# Editing an antibody Fv against a Paenibacillus protein

The target is a predicted transcriptional regulator from Paenibacillus.

Target sequence: MGMTVIKTMGELIQDTRRALDITLTQLSEMSGIPKGTISKIEKGDVKRPEFETIRPLAMVLKIPLETLIDYYIETGLLINQQNTI

Starting Fv, numbered sequentially along each chain: VH: QVQLVQSGAEVKKPGASVKVSCKASGYDIRFLPMHWVRQAPGQGLEWMGYIHSIFRDIKYNEKFKGKATMTSDTSASTAYMELSSLRSDDTAVYYCARNPRPRRQNLAYWGQGTTVTVSS VL: DIVMTQSPSTLSASVGDRVTITCKASQSISNYLAWYQQKPGKAPKLLISDASKLQSGVPSRFSGSGSGTEFTLTISSLQPDDFATYFCQQALEPPLTFGQGTKLEIK

Predicted complex (target, then binder):
Amino acid sequence: MGMTVIKTMGELIQDTRRALDITLTQLSEMSGIPKGTISKIEKGDVKRPEFETIRPLAMVLKIPLETLIDYYIETGLLINQQNTI
Amino acid sequence: QVQLVQSGAEVKKPGASVKVSCKASGYDIRFLPMHWVRQAPGQGLEWMGYIHSIFRDIKYNEKFKGKATMTSDTSASTAYMELSSLRSDDTAVYYCARNPRPRRQNLAYWGQGTTVTVSS
Amino acid sequence: DIVMTQSPSTLSASVGDRVTITCKASQSISNYLAWYQQKPGKAPKLLISDASKLQSGVPSRFSGSGSGTEFTLTISSLQPDDFATYFCQQALEPPLTFGQGTKLEIK
């Protein structure tokens, strides 16, 4: 029974955005990343988002780079495990 | 670089409460869980729970539900743990501790500990 | 809750000895196992994560091995500074749990 097994990078971005009271539209304008792309990343619908797409989002949201990298690497590891099996 | 500095020792009577603070420096406490661990005199280590501020995620060890309340003030870079209705068996050293990375649960950084003594 | 059991509870050894401390989990924890050193009056210090990953600044005489339910901490050549109590901890899932500790006494 693991209700909070692992928080994803998408959840980090979404929860940080919401904590700052920033809309998807505002984040899109501030980061230069299309609103639809941000939404898919937050939901986890983009399986392997490019780091150069994620980095501007984190910069706007003031997520420390070290934290972002930790979540990015862990998300990639989870996807690789699913694909290998 | 990462430091966790805890509030000083407390001596309390049964029935009182105490609030232990843990001031973090060298990182943003919003993005990493802060754990609390207790050690009774001459005993081992017991995990009490964590608070992960950005996700508003607080998890308590069932043993300490109703006894401990964990909060944070992220603008002050400080985590708190309050113990209520103190009893003599709450006498212990209380540590705050942090993960090395957000998604690992081993504890790489520790505060110096806060001794809470409960005596009649 | 995952119960962590250490053996021995107390270990006496001489400087230069190779010592081994064992930790057993009540169920598989994969490699989610940490080792800590604690000296009297001080906070625990993380030595090893992920069963075998030595932490920065920890002397290379410390090593860890194992996976699943059985794990070992080894000190290849005991030094006077290694007098302490050692704890294992499962890092797989809350509630995080520790072994009862092993007190290493140097003779």
């Amino acid at each position: 029974m693991g209700m909070t097994v692992i928080k994803t990078m998408g959840e980090l971005i979404q929860d940080t955005r919401r904590a700052l009271d920033i809309t998807l539209t505002q984040l899109s304008e501030m980061s230069g990343i299309p609103k639809g792309t941000i939404s898919k990343i937050e939901k986890g619908d983009v399986k392997r988002p490019e780091f150069e797409t994620i980095r501007p989002l984190a910069m706007v949201l003031k997520i420390p780079l070290e934290t972002l990298i930790d979540y990015y690497i862990e998300t990639g590891l989870l996807i690789n495990q699913q694909n290998t099996i | 670089q990462v430091q966790l500095v805890q509030s000083g020792a407390e001596v309390k009577k049964p029935g009182a409460s105490v609030k232990v603070s843990c001031k973090a420096s060298g990182y943003d406490i919003r993005f990493l869980p802060m754990h609390w661990v207790r050690q009774a005199p001459g005993q081992g280590l017991e995990w009490m729970g964590y608070i992960h501020s950005i996700f508003r995620d607080i998890k308590y060890n069932e043993k300490f539900k109703g006894k401990a309340t964990m909060t944070s003030d992220t603008s002050a870079s400080t985590a708190y743990m309050e113990l209520s209705s103190l009893r003599s068996d709450d006498t212990a050293v209380y540590y705050c501790a942090r993960n090395p990375r957000p998604r690992r649960q081993n504890l790489a950084y520790w505060g110096q500990g806060t001794t809470v003594t409960v005596s009649s | 809750d995952i119960v962590m059991t250490q053996s021995p509870s107390t270990l006496s050894a001489s400087v230069g000895d190779r010592v081994t401390i064992t930790c057993k989990a009540s169920q598989s924890i994969s490699n989610y196992l940490a080792w800590y050193q604690q000296k009297p009056g001080k906070a625990p210090k993380l030595l090893i994560s992920d069963a075998s990953k030595l932490q920065s600044g920890v002397p290379s005489r410390f090593s860890g091995s194992g996976s699943g339910t059985e794990f070992t901490l080894t000190i290849s050549s005991l030094q006077p500074d290694d007098f302490a109590t050692y704890f294992c901890q499962q890092a797989l899932e809350p509630p995080l749990t520790f072994g009862q500790g092993t007190k290493l006494e140097i003779k």

All structures and changes in binding here are computed, not measured.

## Variant 1

Is predicted binding preserved, improved or reduced following heavy Asp28Ser? Reduced. In CDR-H1, Asp28 only grazes target Pro64, and the serine variant has no reliable pose. So faint a contact does not explain the loss. Asp28 stays.

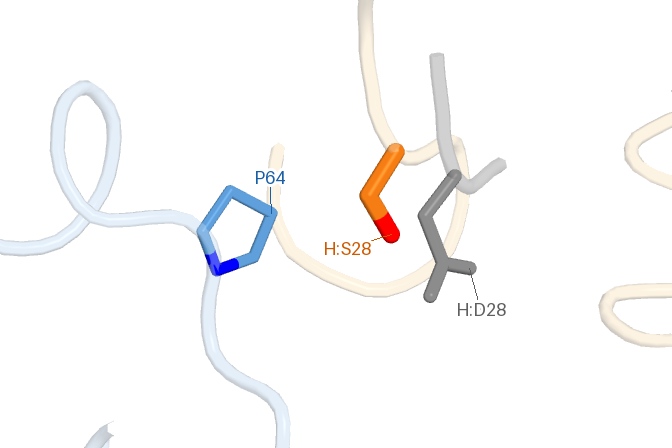
Heavy Asp28Ser is shown near target Pro64, with the old side chain gray, the new one orange and the target blue. The close-ups each come from a single predicted structure, whose polar contacts are dashed; the text goes by what most predictions agree on, which may be fewer bonds.

## Variant 2

What verdict would you give heavy Phe55Leu? Unfavourable; modelled binding goes down. Phe55 in CDR-H2 nestles among target Lys7, Glu11, Leu12, Asp15 and Tyr71. The variant cannot be placed with confidence, but leucine may be too small to cover this broad patch. Phe55 stays.

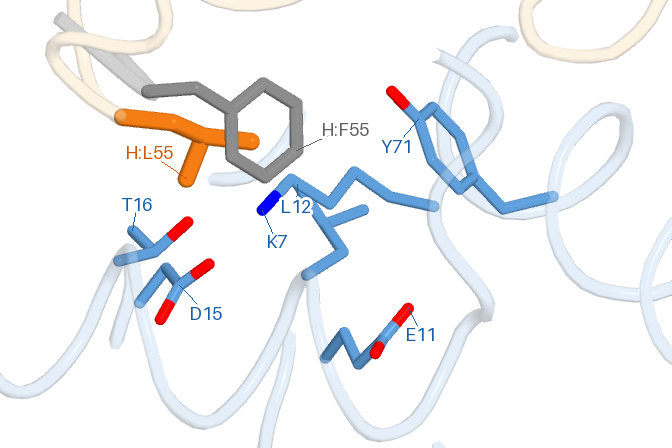
Heavy Phe55Leu is shown with target Lys7, Glu11, Leu12, Asp15 and Tyr71.

## Variant 3

Is heavy Leu32Tyr likely to harm binding? No, it is predicted to help. Leu32 in CDR-H1 has no lasting target contact, whereas tyrosine rests against target Thr67 and hydrogen-bonds to both Thr67 and Asp70. Heavy His52 also gains a hydrogen bond to target Tyr71. The hydroxyl-tipped ring probably supplies reach and polarity that leucine lacks. This becomes the best design so far.

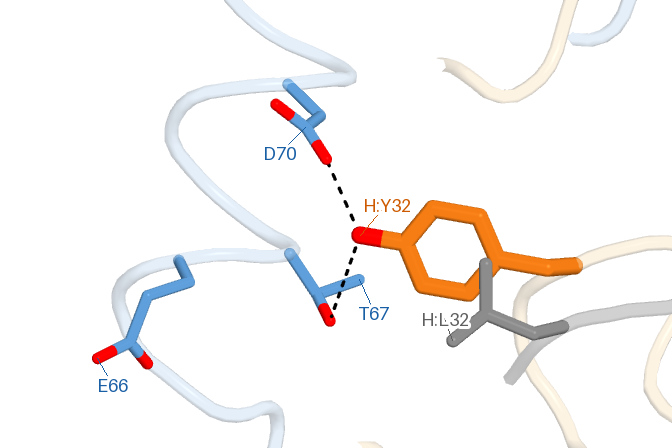
Heavy Leu32Tyr is shown with target Glu66, Thr67 and Asp70.

## Variant 4

After heavy Tyr32Ala and light Glu93Val, does predicted binding go down? Yes, it does. Alanine removes the side chain that engages target Thr67 and Asp70. In CDR-L3, valine's side chain cannot replace the hydrogen bond from Glu93 to the backbone of target Gly2. No dependable pose emerges, and either loss could be responsible. Neither edit is kept.

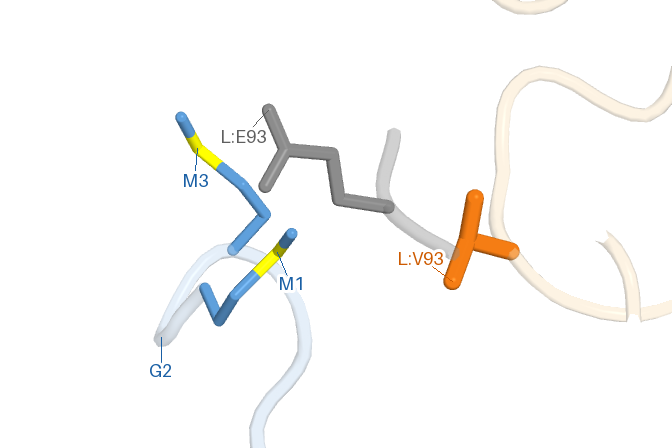
Light Glu93Val is shown with target Met1, Gly2 and Met3.

## Variant 5

With heavy Tyr32 in place, is the heavy Phe55Leu variant predicted to be the better binder? No, it is predicted to be far worse. Its pose is again uncertain. The flat ring's packing around target Leu12 and Tyr71 seems hard to reproduce with a branched side chain, so Phe55 remains.

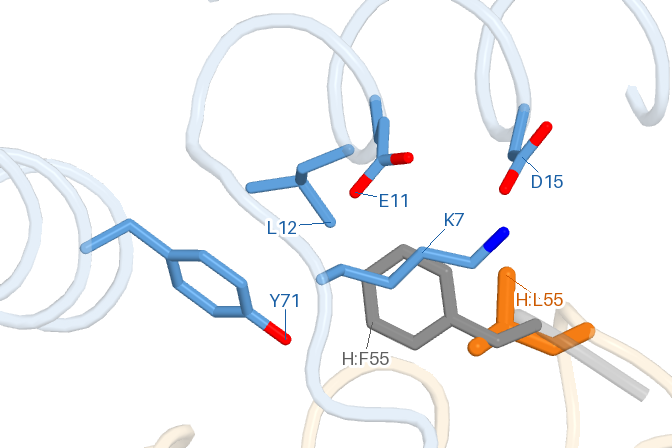
Heavy Phe55Leu is shown among target Lys7, Glu11, Leu12, Asp15 and Tyr71.

## Variant 6

Is pairing heavy Arg101Lys with heavy Gln105Leu harmful or helpful? Helpful, according to the prediction. Both sit in CDR-H3. Arg101 forms a salt bridge with target Glu74; lysine bridges to target Asp70 instead, while still touching Glu74.

Gln105 only brushes target Thr4, but leucine settles against target Val5, as heavy Tyr50 and light Pro94 now do. The gain could come from this hydrophobic cluster, the shifted salt bridge or both. Both edits carry forward.

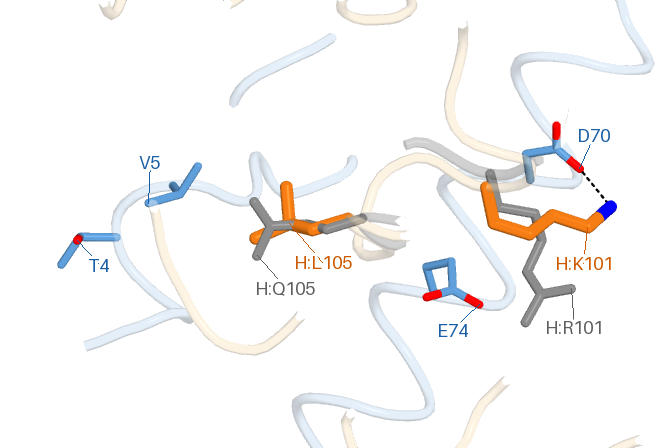
Heavy Arg101Lys and Gln105Leu are shown with target Thr4, Val5, Asp70 and Glu74.

## Variant 7

Does heavy Ile54Leu preserve, improve or reduce computed binding? It reduces it. Ile54 in CDR-H2 leans on target Thr16, while leucine meets target Leu12 and Asp15 instead. The two side chains match in size, so isoleucine's branching presumably fits this helix better. Ile54 stays.

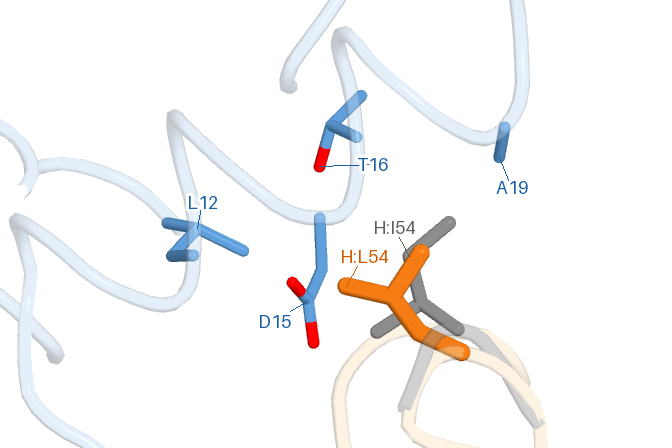
Heavy Ile54Leu is shown with target Leu12, Asp15 and Thr16.

## Variant 8

How would you judge heavy Arg103Gly? Very favourable; predicted binding rises sharply. Arg103 in CDR-H3 lies against target Ile6, Glu74 and Leu78 and hydrogen-bonds to target Gln81, while glycine scarcely reaches Ile6. Light Tyr32 gains contact with target Gly2, and heavy Tyr50 leaves target Val5.

These contacts do not explain so large a gain. Arginine may be costly to accommodate here despite its interactions. The glycine variant becomes the best design so far.

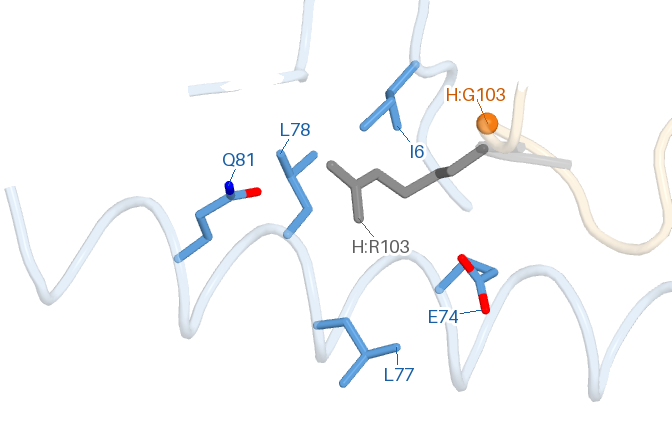
Heavy Arg103Gly is shown with target Ile6, Glu74, Leu78 and Gln81.

## Variant 9

Are heavy Ile54Leu, heavy Pro102Trp and light Pro94Ser together likely to be harmful? Yes, the predicted loss is large. Heavy Ile54 touches target Thr16, heavy Pro102 in CDR-H3 touches target Asp70 and Tyr71, and light Pro94 in CDR-L3 touches target Val5. The variant has no trustworthy pose. Tryptophan may crowd the interface, and losing two prolines may loosen the loops, but only Ile54Leu has been tried alone. All three edits are dropped.

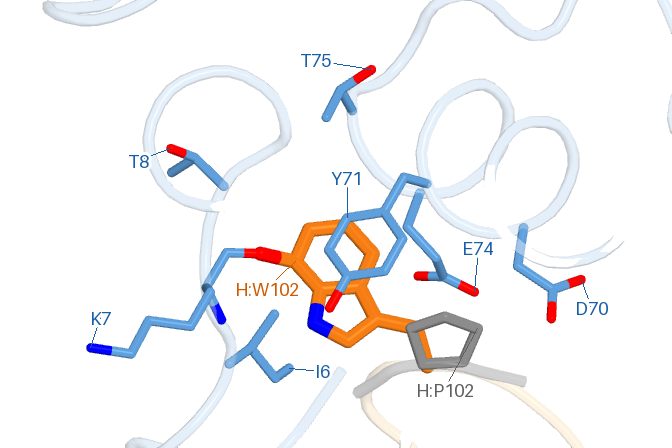
Heavy Pro102Trp is shown with target Ile6, Asp70, Tyr71 and Glu74.

## Variant 10

Does modelled binding fall after light Tyr32Thr? No, it stays about level. This CDR-L1 tyrosine touches target Gly2 and hydrogen-bonds to target Gln81, whereas the shorter threonine makes no persistent contact. Those interactions apparently add little. The edit is not carried forward.

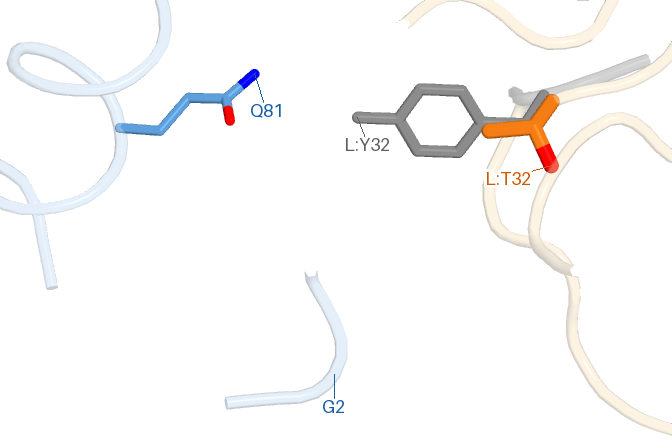
Light Tyr32Thr is shown with target Gly2 and Gln81.

## Variant 11

Is the variant with heavy Lys101Arg and Arg104Gln predicted to bind better? No, worse. The salt bridge from heavy position 101 moves from target Asp70 back to Glu74. Further along CDR-H3, neutral glutamine gives up Arg104's bridge to Glu74 and hardly reaches it. Reduced charge pairing may explain the decline, though the edits are not separated. Neither is kept.

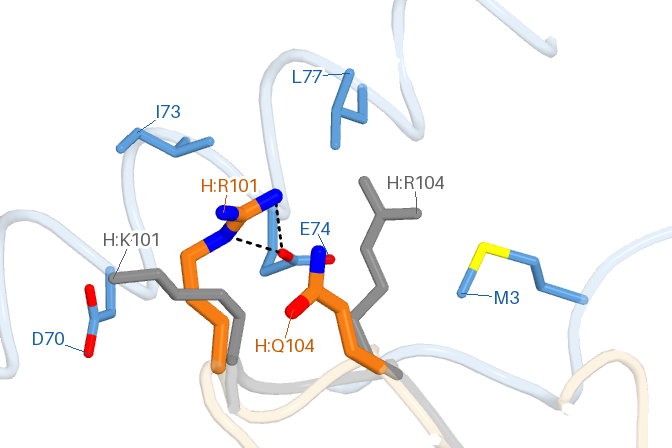
Heavy Lys101Arg and Arg104Gln are shown with target Asp70, Ile73 and Glu74.

## Variant 12

Is heavy Gly103Leu harmful or helpful? Neither, the prediction suggests. Where glycine just skims target Ile6, leucine contacts target Ile6, Lys7, Glu74 and Leu78. Heavy Lys59 also reaches target Val5, but heavy Phe31 loses target Thr16 and light Tyr32 loses target Gly2. Gains and losses may cancel, and bulk itself seems tolerable here. Gly103 stays.

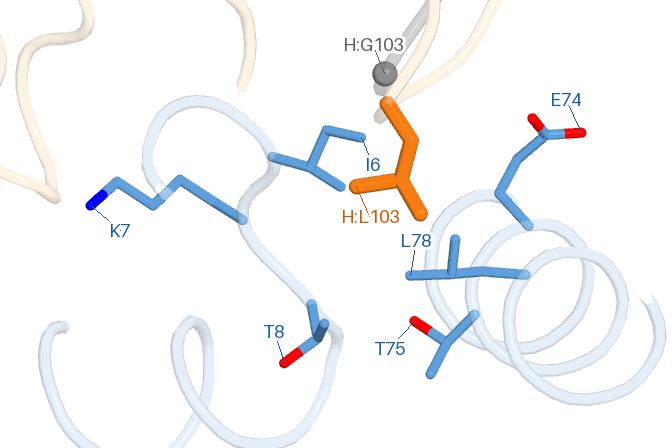
Heavy Gly103Leu is shown with target Ile6, Lys7, Glu74 and Leu78.

## Variant 13

Is expected binding preserved, improved or reduced following heavy Asp28Glu and Phe55Pro? Greatly reduced. The longer Glu28 makes fuller contact with target Pro64. Pro55, however, keeps only target Lys7 and Asp15, giving up Glu11, Leu12 and Tyr71. Heavy His52 trades its hydrogen bond to target Tyr71 for contact with Lys7, and heavy Ile54 leaves target Thr16. Given the Phe55Leu variants, the missing aromatic ring is the likelier cause, though it is not isolated. Both edits are dropped.

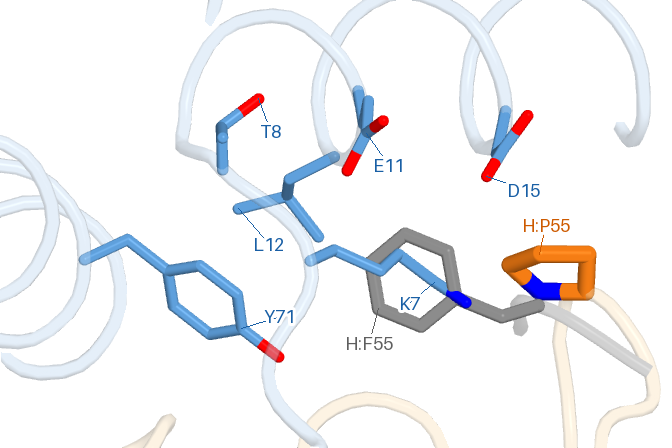
Heavy Phe55Pro is shown with target Lys7, Leu12, Asp15 and Tyr71.

## Variant 14

What is your verdict on heavy Asn99Ser, Lys101Arg and Arg104Gln together? Favourable; computed binding goes up. Neither asparagine nor serine at position 99 of CDR-H3 holds a target contact. Arg101 lies along target Asp70, Ile73 and Glu74, moving its salt bridge to Glu74, while Gln104 loses its own. The heavy Gly103 backbone gains a hydrogen bond to target Glu74, and heavy Tyr32 adds packing against target Asp70.

Only Asn99Ser distinguishes this from variant 11, so it makes the difference in this combination, perhaps by reshaping the loop. All three edits carry forward.

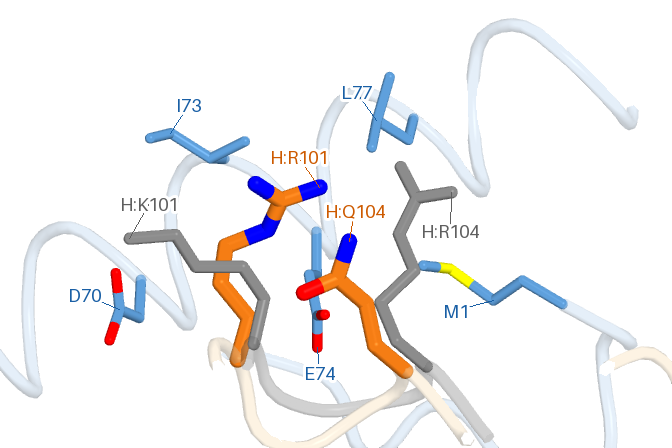
Heavy Lys101Arg and Arg104Gln are shown beside target Asp70, Ile73 and Glu74.

## Variant 15

Is heavy Gln104Arg likely to be harmful? Yes, predicted binding weakens. Like glutamine, the restored arginine only grazes target Glu74, and its earlier salt bridge does not return. The backbone hydrogen bond from heavy Gly103 to Glu74 disappears, which may account for the loss. Gln104 stays.

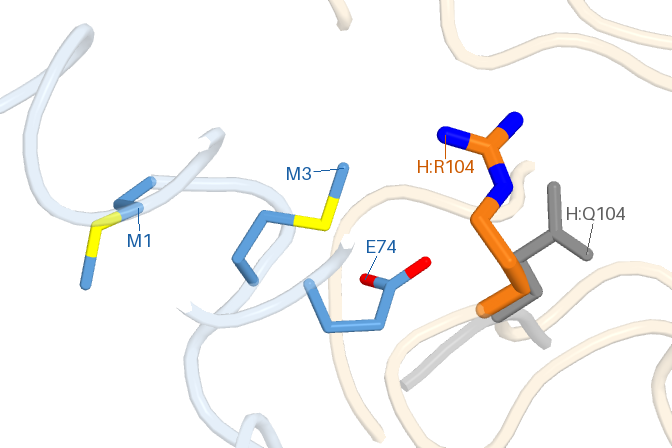
Heavy Gln104Arg is shown with target Met1, Met3 and Glu74.

## Variant 16

After heavy Gly103Arg, does modelled binding drop? Yes, steeply. Glycine's backbone hydrogen bond to target Glu74 gives way to one with Asp70. Arginine also hydrogen-bonds to the backbone of target Lys7 and presses against target Asp70, Tyr71 and Glu74. Heavy Arg101 and Pro102 gain contacts, but heavy Tyr32 exchanges target Thr67 for Glu66, and heavy Phe31 loses its backbone hydrogen bond to target Tyr71. Fitting in the long, charged side chain appears to disturb CDR-H1. Gly103 remains.

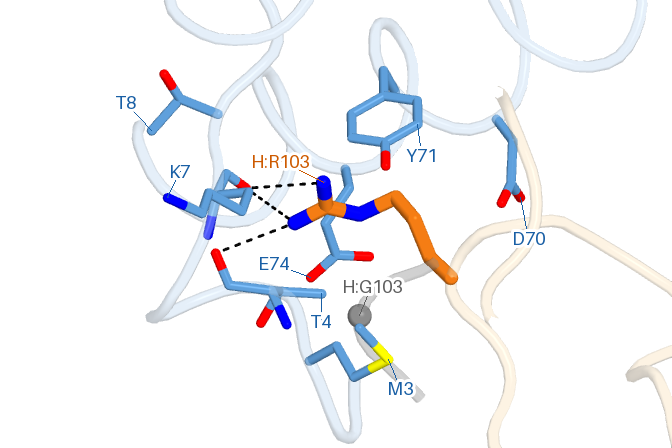
Heavy Gly103Arg is shown with target Lys7, Asp70, Tyr71 and Glu74.

## Variant 17

Do heavy Tyr32Ile and Gln104Ile give a better predicted binder? No, a far worse one. Ile32 loses tyrosine's packing and hydrogen bonds with target Thr67 and Asp70, while Ile104, like glutamine, hardly meets target Glu74. Heavy Arg101 loses packing against target Ile73 and Glu74, and heavy Gly103 loses its hydrogen bond. Removing tyrosine plausibly matters, but either edit could contribute. Neither is kept.

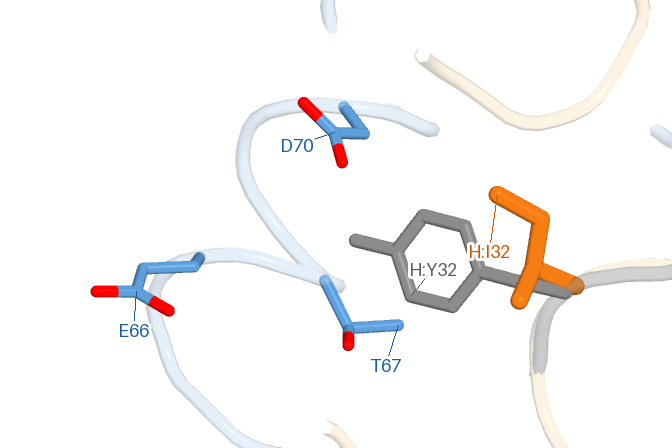
Heavy Tyr32Ile is shown with target Glu66, Thr67 and Asp70.

## What this target wants from a binder

Variant 14 is the best overall and is predicted to bind far better than the start. It carries heavy Leu32Tyr, Asn99Ser, Arg103Gly, Arg104Gln and Gln105Leu, with heavy position 101 back at arginine and the light chain unchanged.

Final sequence: VH: QVQLVQSGAEVKKPGASVKVSCKASGYDIRFYPMHWVRQAPGQGLEWMGYIHSIFRDIKYNEKFKGKATMTSDTSASTAYMELSSLRSDDTAVYYCARSPRPGQLNLAYWGQGTTVTVSS VL: DIVMTQSPSTLSASVGDRVTITCKASQSISNYLAWYQQKPGKAPKLLISDASKLQSGVPSRFSGSGSGTEFTLTISSLQPDDFATYFCQQALEPPLTFGQGTKLEIK

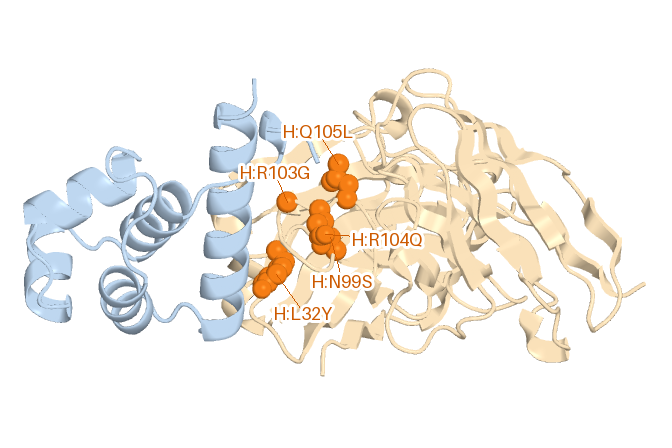
The final complex is shown with the target pale blue, the binder pale orange and side chains that differ from the start as orange spheres.

The predictions favour an interface carried by heavy-chain aromatics: Phe31 against target Leu12, Thr16, Ile63 and Pro64; Phe55 across the patch around target Leu12 and Tyr71; and Tyr32 hydrogen-bonding to target Thr67 and Asp70. Beside them, heavy Ile54 suits target Thr16.

In CDR-H3, they favour a positive side chain at 101 facing target Asp70 and Glu74, and glycine or leucine at 103. The best combination also has serine at 99, proline at 102, glutamine at 104 and hydrophobic Leu105 against target Val5.

They disfavour arginine at heavy 103, leucine at heavy 54 and losing the aromatic ring at heavy 32 or 55. Extra contacts or positive charge do not reliably improve predicted binding, especially when neighbouring hydrogen bonds are lost.